The target is the ribonuclease P protein component from Bacteria candidate phyla.

Target sequence: MLQKRYRLPPRLFNYIYDKGKKFRNEYGMLIATSYSSDITPKFGFVVSKKIGDAPDRHRMTRLLRVIVHESIEEFDLKDNGYIYEYIAFRFCDDYHELKKSFQKLLKKSIEYEKSNTLDN

Starting antibody Fv, with heavy (HC) and light (LC) chains each numbered sequentially: VH: QVQLQQPGAELVKPGASVKMSCKASGYISTVNFGTWVKQRPGQGLEWIGDIITSVGYTNYNEKFKSKATLTVDTSSSTAYMQLRSLTSEDSAVYYCARHPLNPTDDDSNLEYWGQGTSVTVSS VL: DIVLTQSPVSLAVSLGQRATISCRASESSDDDDDDWLYWYQQKPGQAPKLLIYRVSNLQSGIPARFSGSGSRTDFTLTIHPVEADDVATYYCQQEKGSTLTFGGGTKLEIK

Predicted structure:
């Protein structure tokens, strides 16, 4: 269950895709950019028709929302000022596999974020 | 109380350009969307585009990409729209709106509208 | 491209009765529990006024006789009971991706 304050408004998807740093593996791509230190992080998901039929896509999106909800607590992301877009490359309805894959990308984005805050 | 100020009317010649303003008189969260909407007389609302005011990133309706340019001056809290190569089809009322993105747990929605600028294109 | 089809184009409703306005989207808002659909009221010579945001949330200052419902591609604005002040044109609007689309409008009159 991902609370509404962490859900990415549709109008930000193109901005993140164009300006964000992309981190990818065989399951998908996480795109991240800093936005404002005064907002909660926002997460949006792109699970296109190429991934599967509508029931499967909705199921995968719900899993991703659960994983993000847990990741916000596990990685202490409540006030990081970042917005995120995740683009799925393939279907996955295995919670543990999807979480492992997603969190590998999230960890890379957090490492990148820390290195760039030292420069600014 | 936030109010959006737009010039009331613009009379312009075919082929010319017009640049209209939308100035916020009051505090708006730095994270907000500036939205522009066209309405011809007796017709419905048509989305032109929006701009992420903090960074100047724009999204356009494909129909308006060659017609409109959206910009923002954050120091004066003013959003701008320029329409180019004006024709009679561009005669309309143009509204601006601001949609603050509230990052808190509050479910409230903040939205402010200007009163519109009436553009008349005549020879 | 997203198309929002409103029906009816116009309707006349007696005071105190129920007005029902439909909005059908050509595409749903994928990957979201909440559809990003909004309802606006516009009176002649005035800017649009937000009534309902994200399908069913009543905007601050809007009377409870306005309500929104629906999901995916089919949405409804309900006004009950209809009052004289409700004479206006009503628009639905959807956000999907980085684009916004308005419906064609529905004119409400008192008969």

Nothing here is measured experimentally; all structures and binding effects are computational predictions.

## Candidate 1

HC Asp105Ser + LC Ser98Ala is computed to be neutral, so the starting design stays the running best. In CDR-H3, HC Ser105 gives up the aspartate's salt bridge to target Arg5. In CDR-L3, LC Ala98 loses a hydrogen bond to the target Asn14 backbone. Other polar contacts go too, although a new hydrogen bond from HC Asp106 to the target Arg5 backbone may partly compensate.

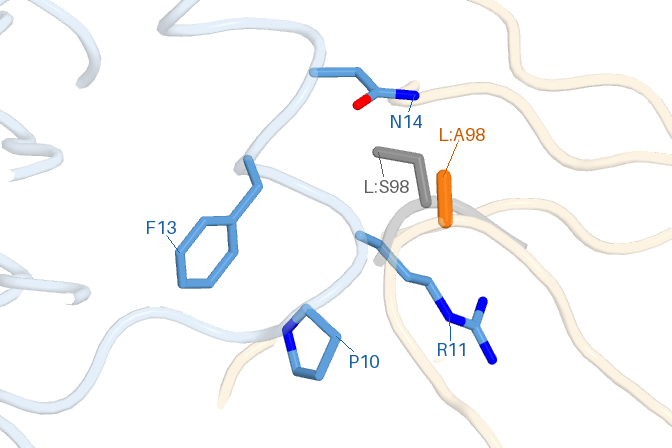
LC Ser98Ala is shown with the old side chain in gray, the new one in orange, and target Pro10, Arg11, Phe13 and Asn14 in blue. In every panel, a dashed line is a polar contact in that particular model; the discussion ignores those that don't recur across predictions.

## Candidate 2

HC Thr35Ile + HC Asp50Glu is computed to be unfavorable. Both original residues hold target Arg11, the CDR-H1 threonine by a hydrogen bond and the CDR-H2 aspartate by a salt bridge. The variant cannot be placed reliably. Isoleucine has no hydroxyl and glutamate carries its charge farther out, so either could disturb the fit around the arginine.

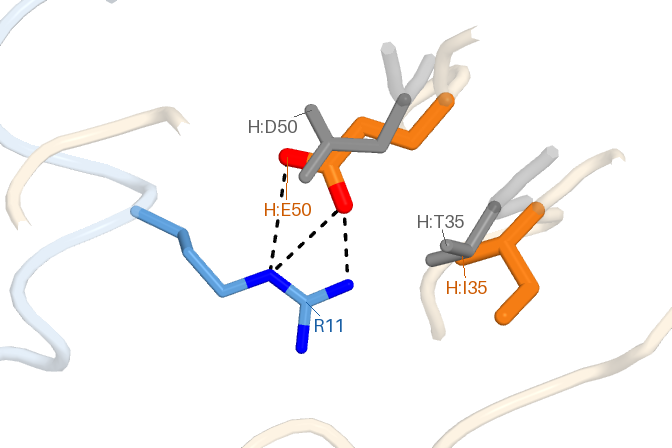
HC Thr35Ile + HC Asp50Glu is shown beside target Arg11.

## Candidate 3

The pair HC Phe33Lys + HC Thr35Ser, both in CDR-H1, is computed to be strongly unfavorable. In the running best, HC Phe33 lies against target Arg11 and Leu12; the variant gives no trustworthy complex. Lysine plausibly costs that packing and puts a positive charge beside the arginine, though the serine may contribute despite keeping a hydroxyl.

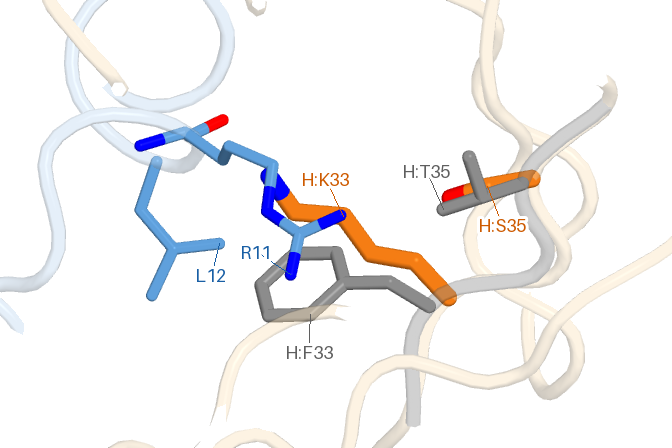
HC Phe33Lys + HC Thr35Ser is overlaid on the earlier design's pose, with target Arg11 and Leu12.

## Candidate 4

Together, HC Asp50Ser + HC Tyr57Lys + HC Thr104Ile are computed to be strongly unfavorable. Serine removes a charge partner of target Arg11. Lysine replaces a CDR-H2 tyrosine that covers target Asn14, Tyr15, Asp18 and Lys19 and hydrogen-bonds to Asp18 and the Asn14 backbone. HC Thr104 in CDR-H3 only grazes target Arg5, so the first two mutations seem likelier causes, but there is no dependable structure to check.

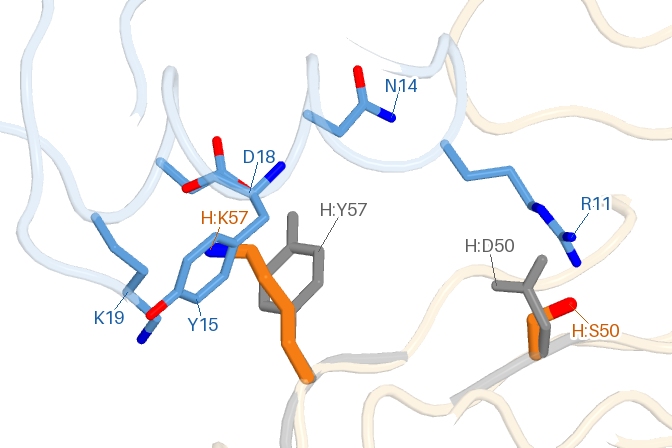
HC Asp50Ser + HC Tyr57Lys is superimposed on the earlier design's pose, near target Arg11, Asn14, Tyr15, Asp18 and Lys19.

## Candidate 5

On its own, LC Ser98Leu is computed to be strongly unfavorable. The serine sits against target Asn14 and bonds to its backbone, while the leucine variant finds no convincing placement. Since alanine is tolerated in candidate 1, excess bulk beside the target helix is a better explanation than the missing hydroxyl.

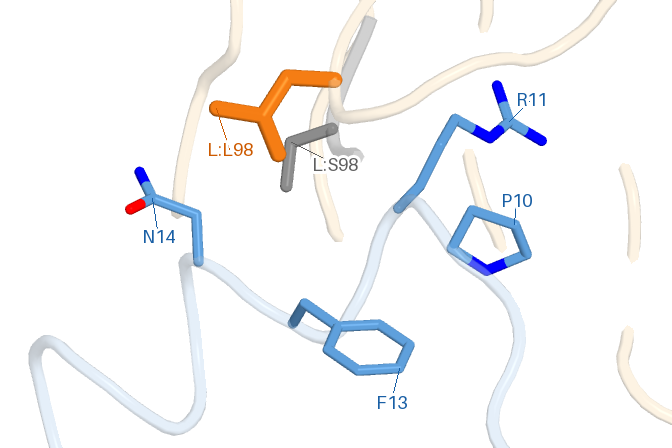
LC Ser98Leu appears with target Pro10, Arg11, Phe13 and Asn14.

## Candidate 6

HC Ile52Leu + HC Leu101Glu + LC Asp34Lys is computed to be unfavorable. Beforehand, HC Ile52 in CDR-H2 rests on target Tyr15 and Tyr35, HC Leu101 in CDR-H3 skims target Pro9, Leu12 and Tyr35, and LC Asp34 in CDR-L1 lies near target Lys4 and Arg7. The new contacts are uncertain. Glutamate beside a nonpolar patch and lysine beside positive charges are both plausible liabilities.

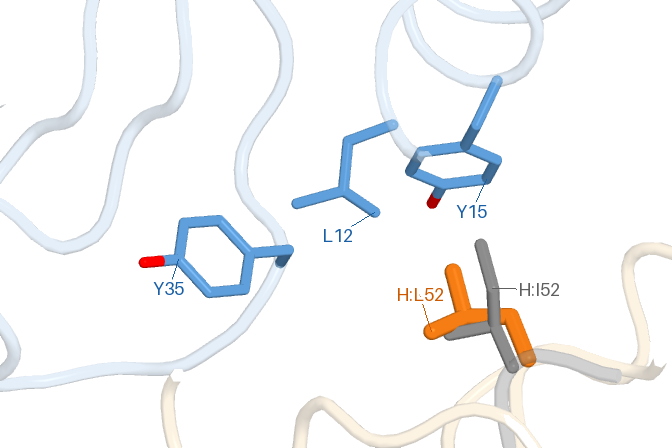
HC Ile52Leu is drawn with target Leu12, Tyr15 and Tyr35.

## Candidate 7

The combination HC Tyr57Val + HC Asp105Ala + LC Asp33Glu is computed to be strongly unfavorable. No reliable binding mode emerges. Valine probably cannot match the tyrosine's broad contact, alanine cannot pair with target Arg5, and glutamate may misalign the CDR-L1 salt bridges to target Arg62 and Arg65. Candidate 1 tolerates losing HC Asp105, which points toward the other two mutations.

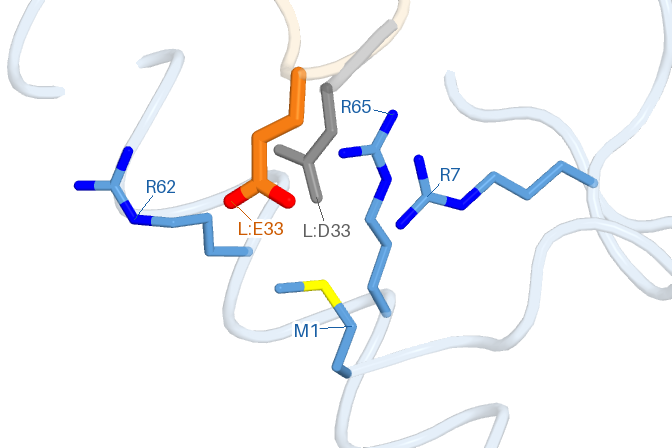
LC Asp33Glu is shown among target Met1, Arg7, Arg62 and Arg65.

## Candidate 8

HC Pro103Lys is computed to be favorable and becomes part of the running best. The CDR-H3 proline touches only target Ile39, whereas lysine contacts both Asp38 and Ile39 in that target loop. A long aliphatic chain ending in a positive charge seems well suited to neighboring hydrophobic and acidic residues.

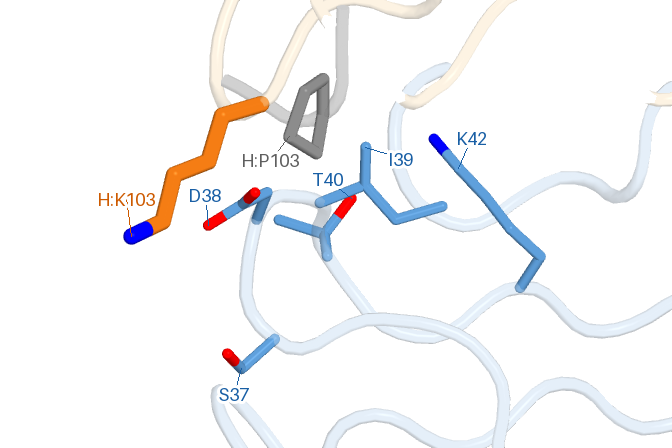
HC Pro103Lys appears beside target Ser37, Asp38, Ile39, Thr40 and Lys42.

## Candidate 9

Against the updated running best, HC Asp106Glu + LC Asp32Pro is computed to be unfavorable. LC Asp32 in CDR-L1 by now forms a salt bridge with target Arg62. Proline loses it but keeps contact with target His58 and Arg62 and adds Thr61, while framework LC Arg72 leaves target His58. Neither acid at HC position 106 in CDR-H3 contacts the target steadily, and the contacts do not settle which mutation is responsible.

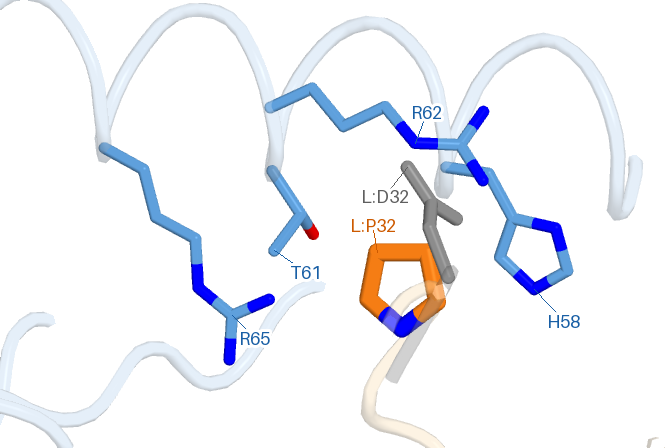
LC Asp32Pro is drawn with target His58, Thr61, Arg62 and Arg65.

## Candidate 10

HC Tyr57Met + HC Asp106Lys + LC Arg54Tyr is computed to be strongly unfavorable. Methionine lacks the ring and hydroxyl that engage the target around Tyr15 and Asp18. LC Arg54 in CDR-L2 originally touches target Lys4, and HC Asp106 has no lasting partner. The variant's placement is unresolved. All three replacements of HC Tyr57 accompany large setbacks, suggesting that it matters, although none is tested alone.

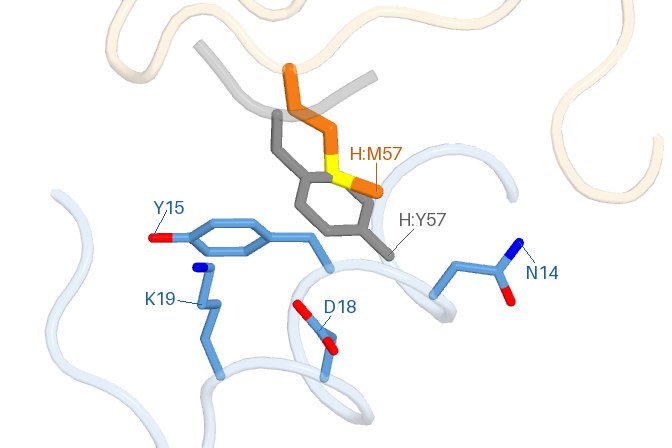
HC Tyr57Met is shown with target Asn14, Tyr15, Asp18 and Lys19.

## Candidate 11

The set HC Ile52Leu + HC His99Thr + LC Asp32Pro is computed to be favorable, and all three mutations carry forward. In CDR-H3, threonine hydrogen-bonds to target Arg11, which histidine only brushes. HC Leu52 keeps target Leu12 and Tyr15 but loses Tyr35, and LC Pro32 again trades a salt bridge for contact with target Thr61.

Elsewhere, HC Asn109 gains a hydrogen bond to target Arg11, HC Thr30 one to target Asp38, and LC Asp33 a salt bridge to target Arg65, while LC Arg72 releases target His58. The leucine and proline each appear in an earlier unfavorable candidate, making the threonine an appealing explanation, but its effect is not isolated.

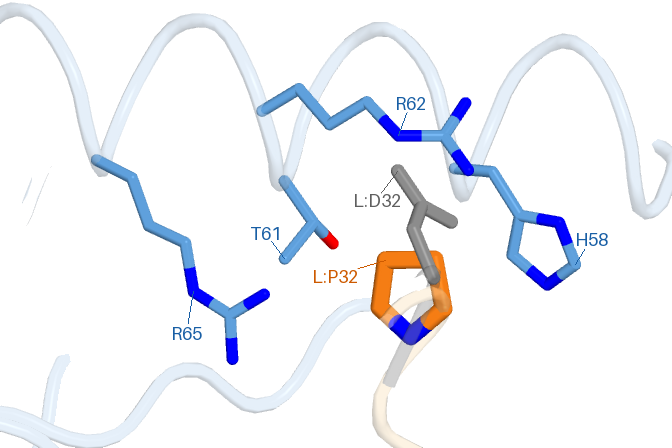
LC Asp32Pro appears alongside target His58, Thr61, Arg62 and Arg65.

## Candidate 12

The single mutation LC Asp34Glu is computed to be unfavorable. Aspartate forms a salt bridge with target Arg7; the longer glutamate pairs with target Lys4 instead, and LC Arg54 loses contact with that lysine. With charge unchanged, reach appears to matter here.

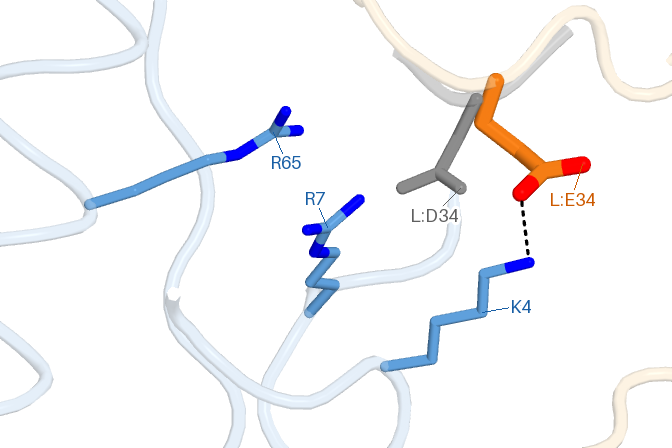
LC Asp34Glu is drawn with target Lys4, Arg7 and Arg65.

## Candidate 13

HC Phe33Tyr is computed to be unfavorable. Both rings lie against target Arg11 and Leu12, so the contacts do not explain the difference. One possibility is that the added hydroxyl is partly buried without a partner.

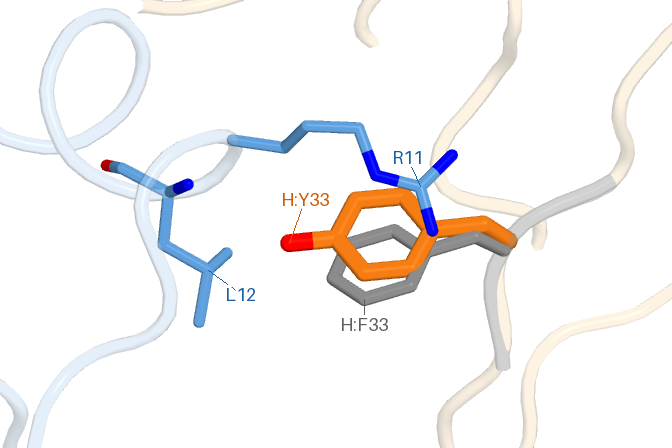
HC Phe33Tyr is shown next to target Arg11 and Leu12.

## Candidate 14

In combination, HC Ser54Asn + LC Thr99Ser are computed to be favorable, and both join the running best. In CDR-H2, serine hardly reaches target Tyr35, whereas asparagine rests against it and forms a hydrogen bond. LC position 99 in CDR-L3 has no stable target contact before or after. The longer amide is therefore the likelier contributor, though the two are not separated.

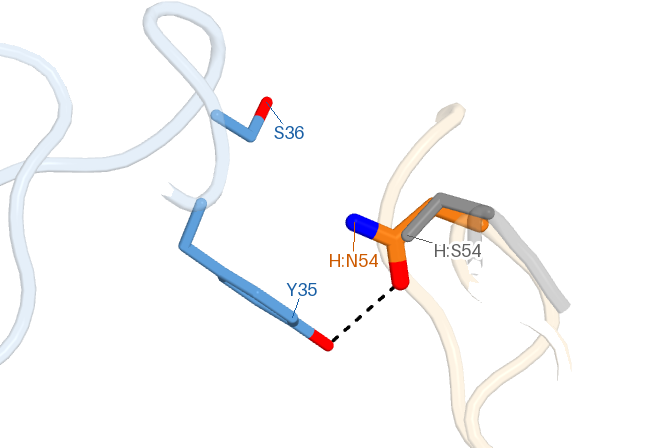
HC Ser54Asn appears with target Tyr35 and Ser36.

## Candidate 15

LC Asp30Tyr is computed to make little difference and is not kept. The CDR-L1 aspartate has no persistent partner, while tyrosine reaches target Arg57. LC Asp34 gains contacts with target Lys4 and Arg7, but LC Pro32 loses target Thr61 and LC Glu95 loses some contact with target Arg11. These shifts may cancel.

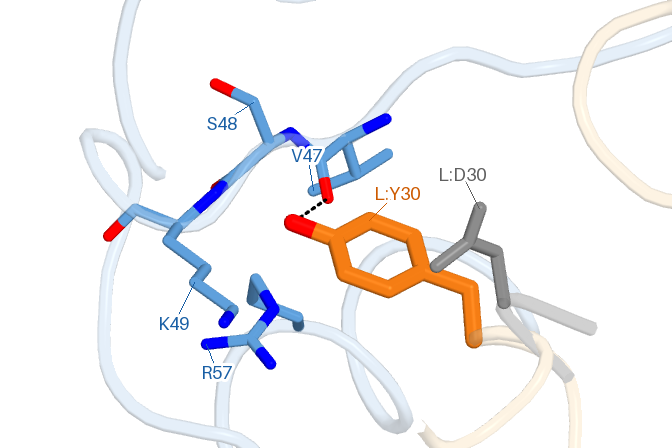
LC Asp30Tyr is drawn with target Val47, Ser48, Lys49 and Arg57.

## Candidate 16

The effect of LC Glu95Met is computed to be neutral, leaving the running best unchanged. Methionine preserves this CDR-L3 position's packing against target Pro10 and Arg11 but drops the salt bridge and backbone hydrogen bond to Arg11. Other losses include the bond from HC Thr99 to that arginine, while HC Leu101 replaces LC Trp36 against target Pro9. Packing may matter more than charge at LC position 95.

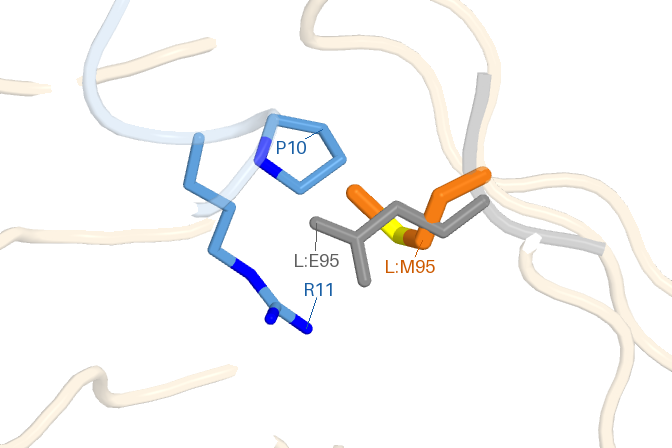
LC Glu95Met is shown beside target Pro10 and Arg11.

## The resulting design

The overall best is candidate 14, computed to be strongly favorable relative to the start, with a confidently predicted interface. It carries HC Ile52Leu + HC Ser54Asn + HC His99Thr + HC Pro103Lys + LC Asp32Pro + LC Thr99Ser.

Final sequence: VH: QVQLQQPGAELVKPGASVKMSCKASGYISTVNFGTWVKQRPGQGLEWIGDILTNVGYTNYNEKFKSKATLTVDTSSSTAYMQLRSLTSEDSAVYYCARTPLNKTDDDSNLEYWGQGTSVTVSS VL: DIVLTQSPVSLAVSLGQRATISCRASESSDDPDDDWLYWYQQKPGQAPKLLIYRVSNLQSGIPARFSGSGSRTDFTLTIHPVEADDVATYYCQQEKGSSLTFGGGTKLEIK

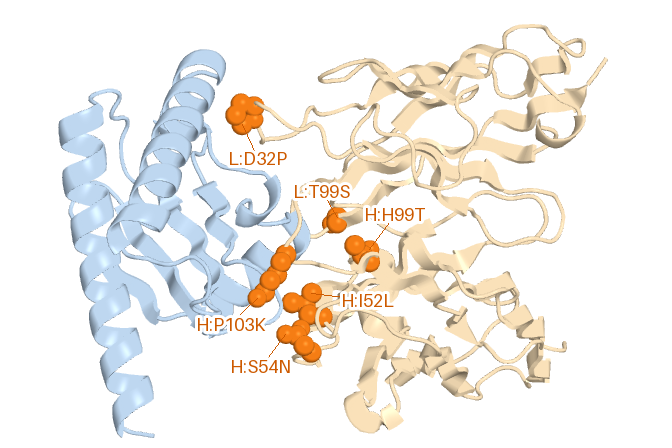
The whole final complex shows the target in pale blue and the binder in pale orange, with side chains that differ from the start as orange spheres.

## What this target wants

The predictions favor a closely fitted polar site around target Arg11: a short acid at HC Asp50, hydrogen-bonding groups at HC Thr35, Thr99 and Asn109, and a plain aromatic ring at HC Phe33. Nearby, they favor HC Tyr57 across target Asn14, Tyr15, Asp18 and Lys19, with an aliphatic residue at HC position 52.

On the target loops, they prefer an amide at HC position 54 for target Tyr35 and lysine at HC position 103 for target Asp38 and Ile39; in the final model, that lysine also pairs with target Asp79. LC Asp31 and Asp33 supply negative charge to the target helix bearing Arg62 and Arg65, with LC Pro32 packed between them.

The predictions argue against bulk at LC position 98, tyrosine at HC position 33 and a longer acid at LC position 34. Less directly, they discourage replacing HC Asp50 or HC Tyr57, or placing positive charge beside target Arg11.